# Reading a minibinder interface on a polyketide cyclase

A histidine sits on a helix of the target, a polyketide cyclase from Actinomycetes, offering a hydrogen-bonding ring amid proline, alanine and glycine. A 72-residue minibinder covers this site, mainly with its first and third helices.

Target sequence: MIEFPVVRAQSRVAPAFFHARWCDVATHPEWAPGMEYIRLDGPVRAGATGVMKTRDGVETPIRVSDLVPGAAFQDTVVLDGGELTVRHESHPDGTGSRLELHARIDGPRAAELYASMAGLDEVLAADLAGLIELVESEH

Starting binder: KIKLTIDALNDNYDQFYAALESSLEFYKEGDDGKVADLTLEEFIKAEEGKEFVDWYLKRRGLSFDDVEIEIN

All structures and binding outcomes here are computer predictions rather than measurements. Each variant is compared with the parent, the best design up to that point. Mutations are always in the binder, and target residues are marked as such.

## F26L

Can leucine stand in for phenylalanine on helix 1? F26L is predicted to destabilize the complex strongly. The F26 ring rests against target P15, A16, H19, G70, A71 and S90, and with leucine the binder has no reliable placement. Hydrophobic character alone seems insufficient here.

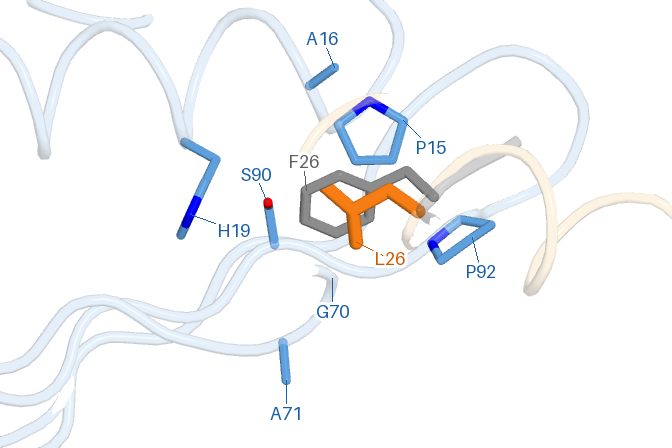
F26L near target P15, A16 and H19, with the old side chain gray, the new one orange and target residues blue. In every panel, a dashed line is a polar contact in that particular model; the text goes by what most predictions agree on, which may be fewer bonds.

## F26W and G30K

What about a larger ring, with a lysine further along helix 1? F26W with G30K is predicted to be highly damaging. G30 only grazes target P92 in the parent, and the variant gives no trustworthy bound structure. Either added bulk could crowd the site.

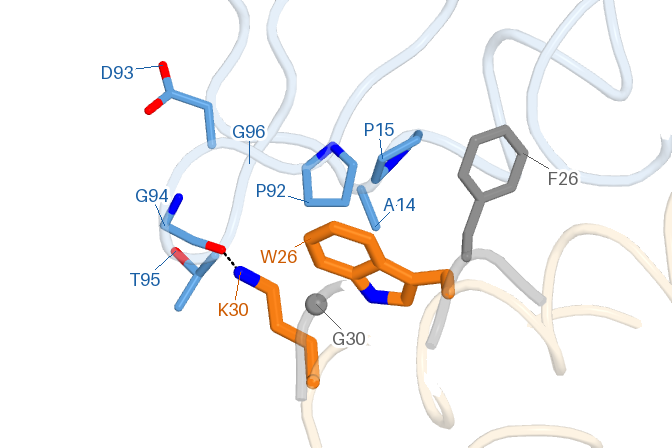
F26W and G30K beside target P15, P92 and D93.

## S23W and W55V

What if helix 1 gains a tryptophan while helix 3 gives one up? S23W with W55V is predicted to destabilize the complex greatly, leaving its arrangement uncertain. In the parent, S23 hardly reaches target A16, whereas W55 lies against target F17, A20, R21 and H139 and hydrogen-bonds to target E138. Valine lacks that reach and the ring's hydrogen-bond donor, although W23 may also interfere.

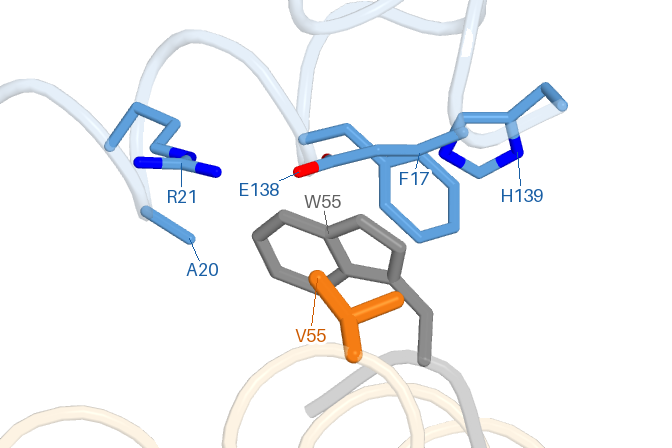
W55V among target F17, A20, R21, E138 and H139.

## E29K

How does a charge reversal on helix 1 fare? E29K is predicted to stabilize the complex. Glutamate rests against target P92, while lysine hydrogen-bonds to the backbone of target G70. Its amino group can donate to a carbonyl, which plausibly explains the gain. This variant becomes the parent.

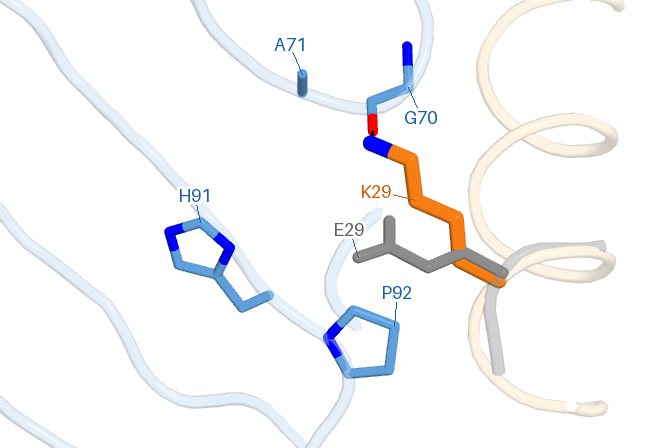
E29K near target G70 and P92.

## D14S and Q15A

What do smaller side chains do early in helix 1? D14S with Q15A is predicted to be advantageous. D14 has no lasting contact, but S14 touches target P43 and V44 and hydrogen-bonds to the latter's backbone. Position 15 trades target V44 for target D24.

Binder D11, A18 and A19 also gain contact with target G42, C23 and A20, respectively, while F26 leaves target A71. The helix may be settling closer, though neither mutation can take sole credit. Both are carried forward.

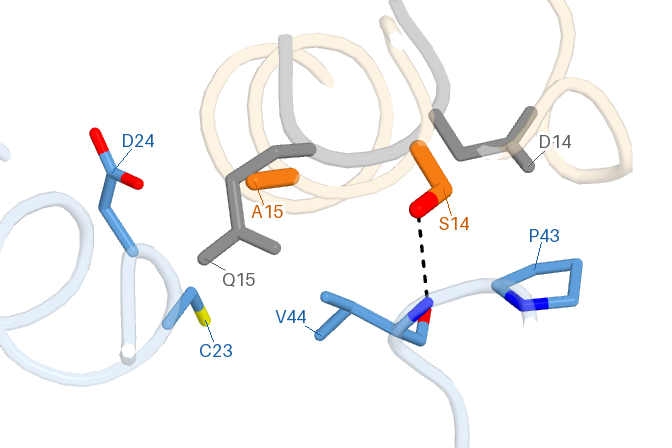
D14S and Q15A near target C23, D24, P43 and V44, with the old binder laid onto the new pose.

## F52I and W55M

Can helix 3 use nonaromatic side chains at these positions? F52I with W55M is predicted to be severely damaging. I52 keeps target A16 and F17 but loses target A20, and M55 retains only target F17. R59 picks up target T27, while R60 loses its salt bridge to target D24. The rings probably cover this helical surface more fully.

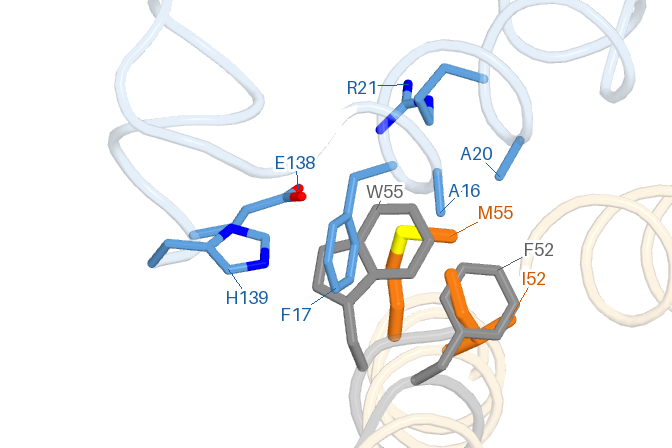
F52I and W55M facing target A16, F17, A20 and E138.

## E25D and F26D

How do neighboring aspartates suit helix 1? E25D with F26D is predicted to destabilize the complex sharply, and no dependable docking emerges. E25 normally leans on target P69, and F26 fills a largely nonpolar hollow. Burying a carboxylate there is probably costly, though shortening E25 may contribute.

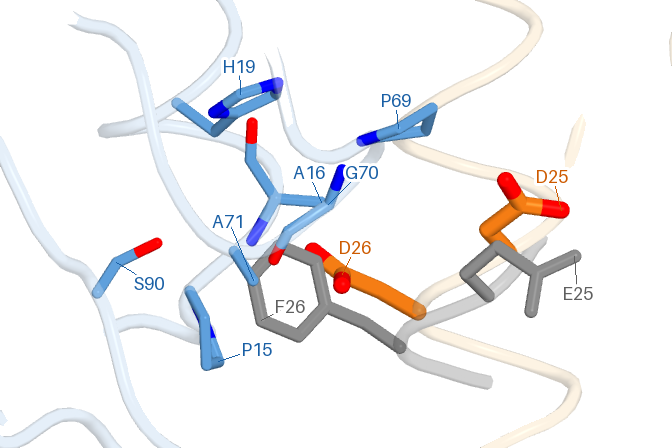
E25D and F26D near target P15, H19 and P69.

## F26G and R59V

What follows from trimming a side chain on each contact helix? F26G with R59V is predicted to be very damaging. Glycine holds none of the ring's contacts. V59 touches target E138, escaping the like charge of target R21 but giving up a salt bridge to target D24. Binder A18 and E21 lose their packing and S22 its hydrogen bond to target H19, suggesting that helix 1 loosens.

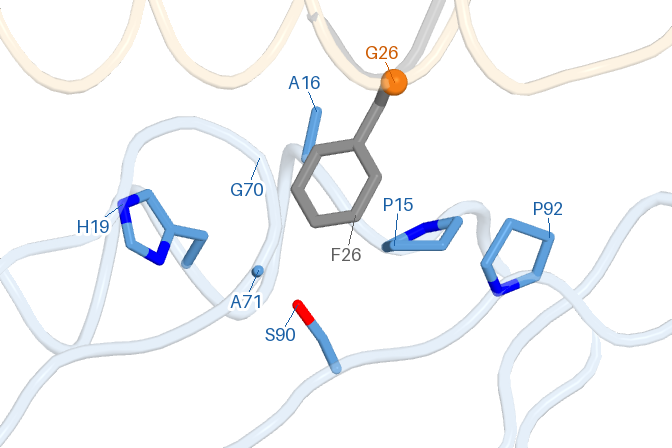
F26G beside target P15, A16, H19 and G70.

## A18I

Is there room for a branched side chain midway along helix 1? A18I is predicted to destabilize the complex substantially. Alanine touches target C23, and isoleucine also reaches target V44 and L67, but S14 stops packing against target V44. The extra bulk may wedge the neighboring surfaces apart.

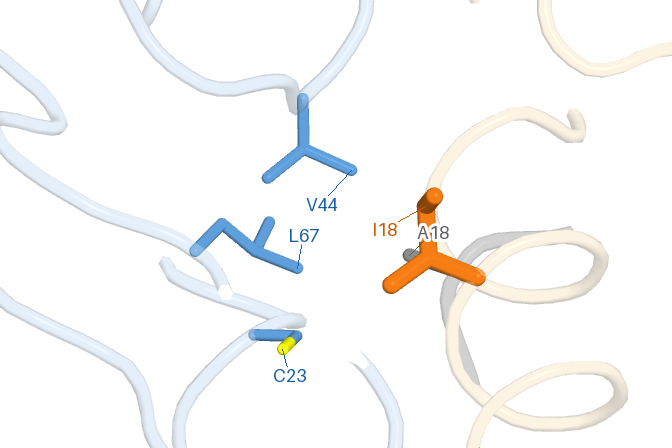
A18I among target C23, V44 and L67.

## L9N

What does a polar residue do in the loop before helix 1? L9N is predicted to be tolerated, with essentially no change. Leucine skims target P43 and R45, while asparagine hydrogen-bonds to that arginine. The bond may merely replace one with water, and the parent stays as it is.

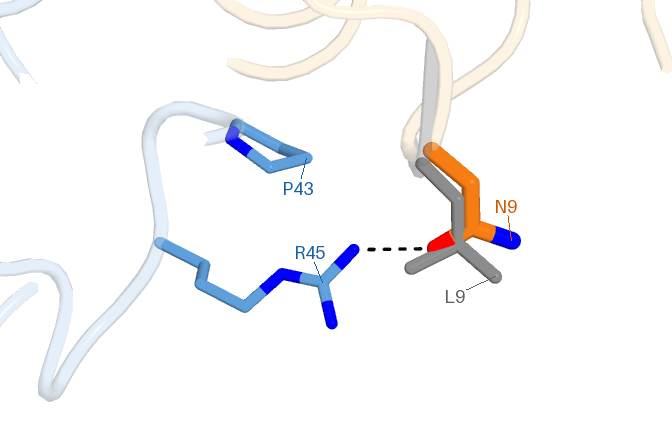
L9N next to target P43 and R45.

## Y56K and R59Y

Can a tyrosine and a positive charge trade places on helix 3? Y56K with R59Y is predicted to be heavily damaging, and the binder cannot be placed with confidence. In the parent, Y56 hydrogen-bonds to target D24 and R59 forms a salt bridge with it. Disrupting that polar cluster is a plausible cause.

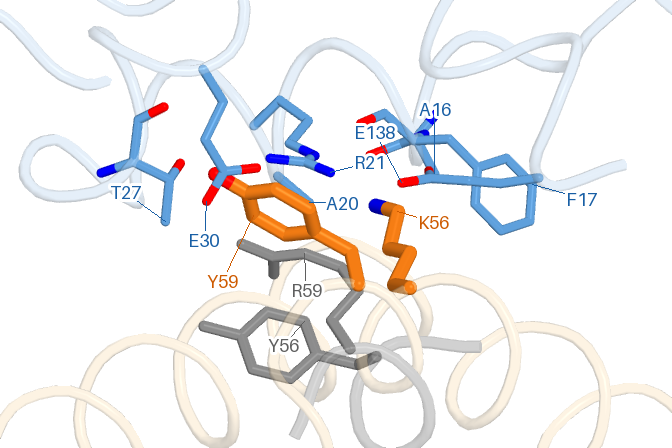
Y56K and R59Y near target A20, R21 and T27, with the variant laid onto the parent's pose.

## D11P and S22A

What comes of a proline in the loop and an alanine on helix 1? D11P with S22A is predicted to destabilize the complex. P11 still touches target G42. A22 stays against target H19 and P69 but lacks serine's hydrogen bonds to target H19 and the target G70 backbone. The missing hydroxyl is a likely cause, though proline could also strain the loop.

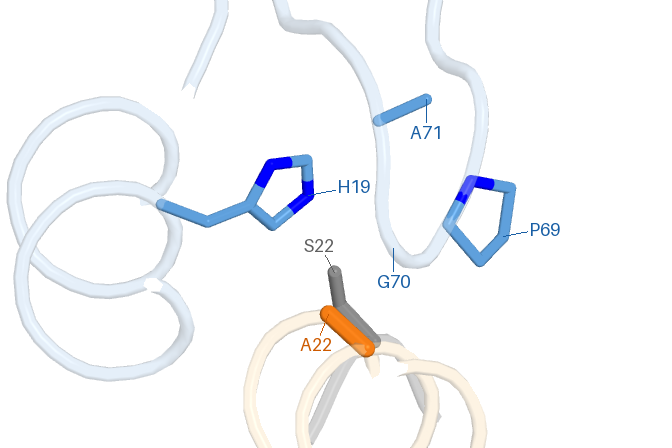
S22A beside target H19, P69 and G70.

## E21Q and E25M

Do these helix 1 glutamates need their charge? E21Q with E25M is predicted to be damaging. Both positions touch target P69 before and after, while A18 loses target C23. The contacts offer no clear explanation.

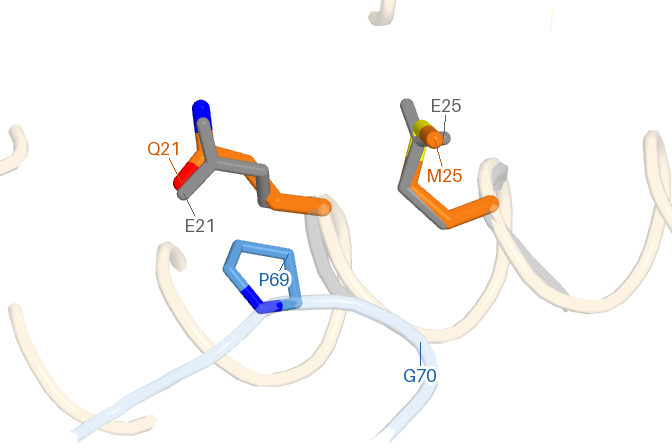
E21Q and E25M near target P69 and G70.

## D11E and S22I

How do a longer loop acid and a helix 1 isoleucine fare? D11E with S22I is predicted to destabilize the complex severely, with no credible bound arrangement. In the parent, D11 meets target G42, and S22 nestles among target H19, P69 and G70. Isoleucine removes the hydroxyl and adds bulk, perhaps explaining a larger loss than in the alanine variant, although the accompanying mutations differ.

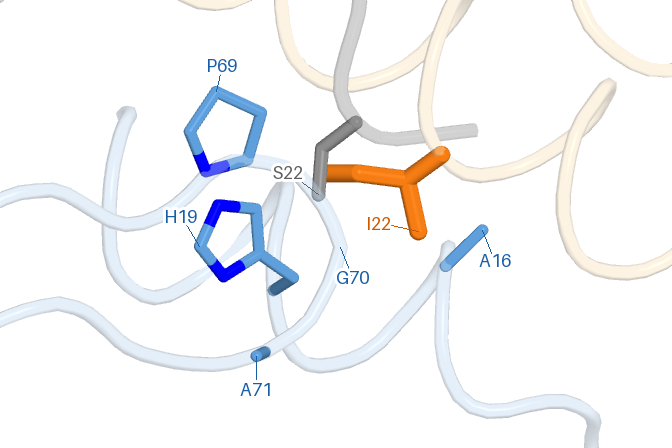
S22I among target A16, H19, P69 and G70.

## K29D

What happens with a short acid at position 29? K29D is predicted to be strongly damaging. The hydrogen bond to the target G70 backbone disappears, aspartate finds no stable partner, and A18 loses target C23. As with the comparison to glutamate, this suggests a preference for a long, positive donor.

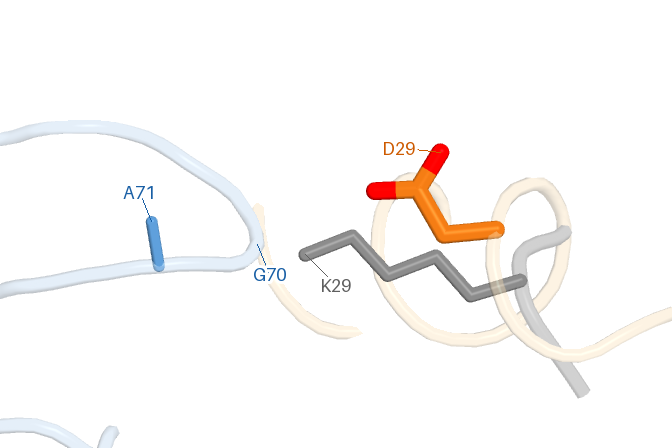
K29D near target G70 and A71.

## S23A and F26L

Does leucine at 26 behave differently with this parent and a nearby alanine? S23A with F26L is predicted to destabilize the complex greatly. Position 23 still only brushes target A16. L26 keeps target P15, A16 and G70 but misses target H19, S90 and P92, and K29 loses its hydrogen bond. Given the earlier result for F26L alone, an underfilled hollow is the likeliest reason.

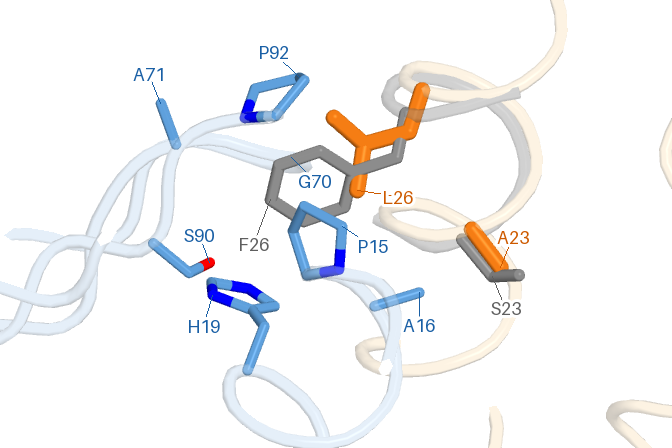
S23A and F26L beside target A16, H19, S90 and P92.

## F52Y

What does an added hydroxyl do on helix 3? F52Y is predicted to be highly damaging. Tyrosine keeps target F17 and A20 but loses target A16, and binder A18 parts from target C23. This nonpolar patch may offer the hydroxyl neither space nor a partner.

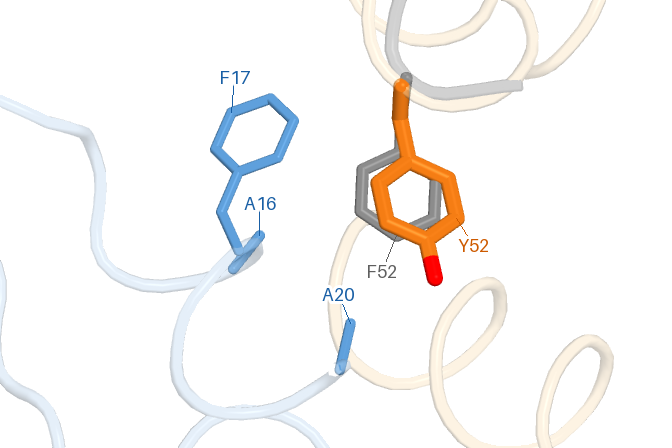
F52Y facing target A16, F17 and A20.

## S14V and F26Y

What if helix 1 drops a hydroxyl at one position and adds one at another? S14V with F26Y is predicted to destabilize the complex sharply, leaving the binder's position unresolved. Valine cannot reproduce serine's side-chain bond to the target V44 backbone, and tyrosine may be too long for the hollow by target P15 and P92. Either could be responsible.

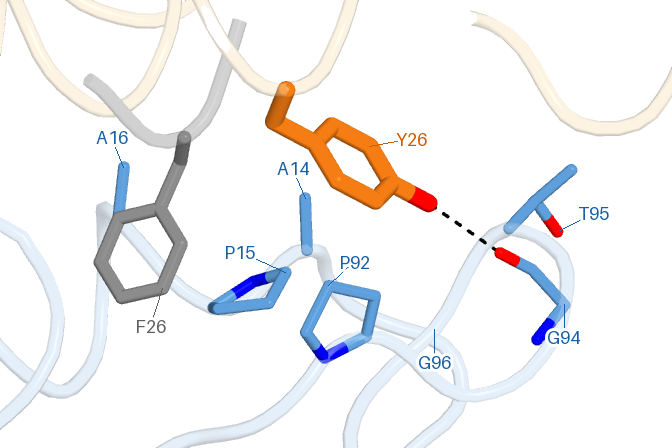
F26Y near target P15, A16 and P92.

## L9N and D11Y

How does the loop asparagine fare alongside a tyrosine? L9N with D11Y is predicted to stabilize the complex. N9 again hydrogen-bonds to target R45. Y11 keeps aspartate's contact with target G42 and adds a hydrogen bond to the backbone of target L40, in a strand. Since L9N alone changes little, tyrosine's longer reach probably supplies the gain, possibly with help from N9. Both mutations are kept.

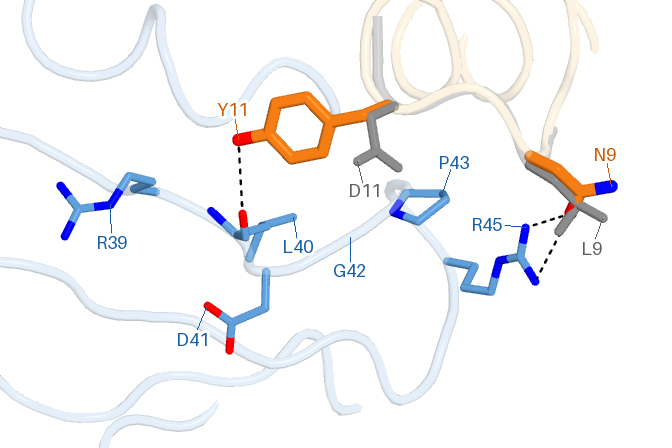
L9N and D11Y beside target L40, G42 and R45.

## L9N, D11Y, D14S, Q15A and E29K together

The best design carries these five mutations. Its interface is modelled with confidence, and its complex is predicted to be far more stable than the starting one.

Final binder: KIKLTIDANNYNYSAFYAALESSLEFYKKGDDGKVADLTLEEFIKAEEGKEFVDWYLKRRGLSFDDVEIEIN

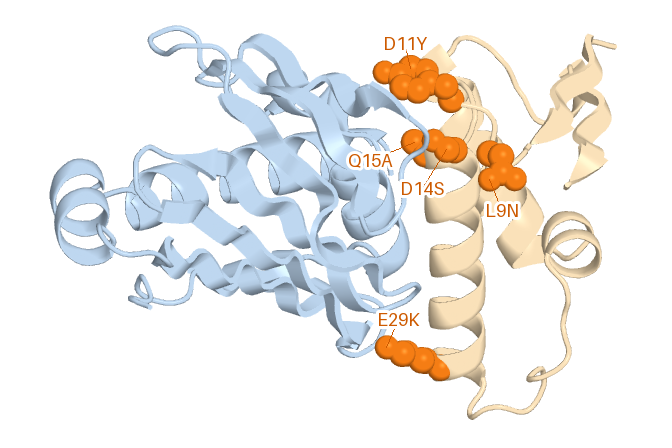
The whole final complex, with the target pale blue, the binder pale orange and the mutated side chains as orange spheres.

## What this target wants from a binder

The predictions favor an aromatic core. Binder F26 fills the hollow beside target H19, and every variant replacing it fares much worse. On helix 3, F52 and W55 cover target F17 and A20. Tyrosine is disfavored at 52, while the evidence for W55 comes only from paired mutations.

Around that core, the favored designs hydrogen-bond to the target's backbone: Y11 to target L40, S14 to target V44, and S22 and K29 to target G70. They also keep Y56, R59 and R60 as polar partners for target D24, and glutamates at 21 and 25, though these roles are not tested singly.

Where helix 1 runs close to the target, at binder positions 14, 15, 18 and 22, the predictions favor small side chains. They argue against bulk at 18, an acid at 29, and exchanging the core rings for smaller or more polar groups.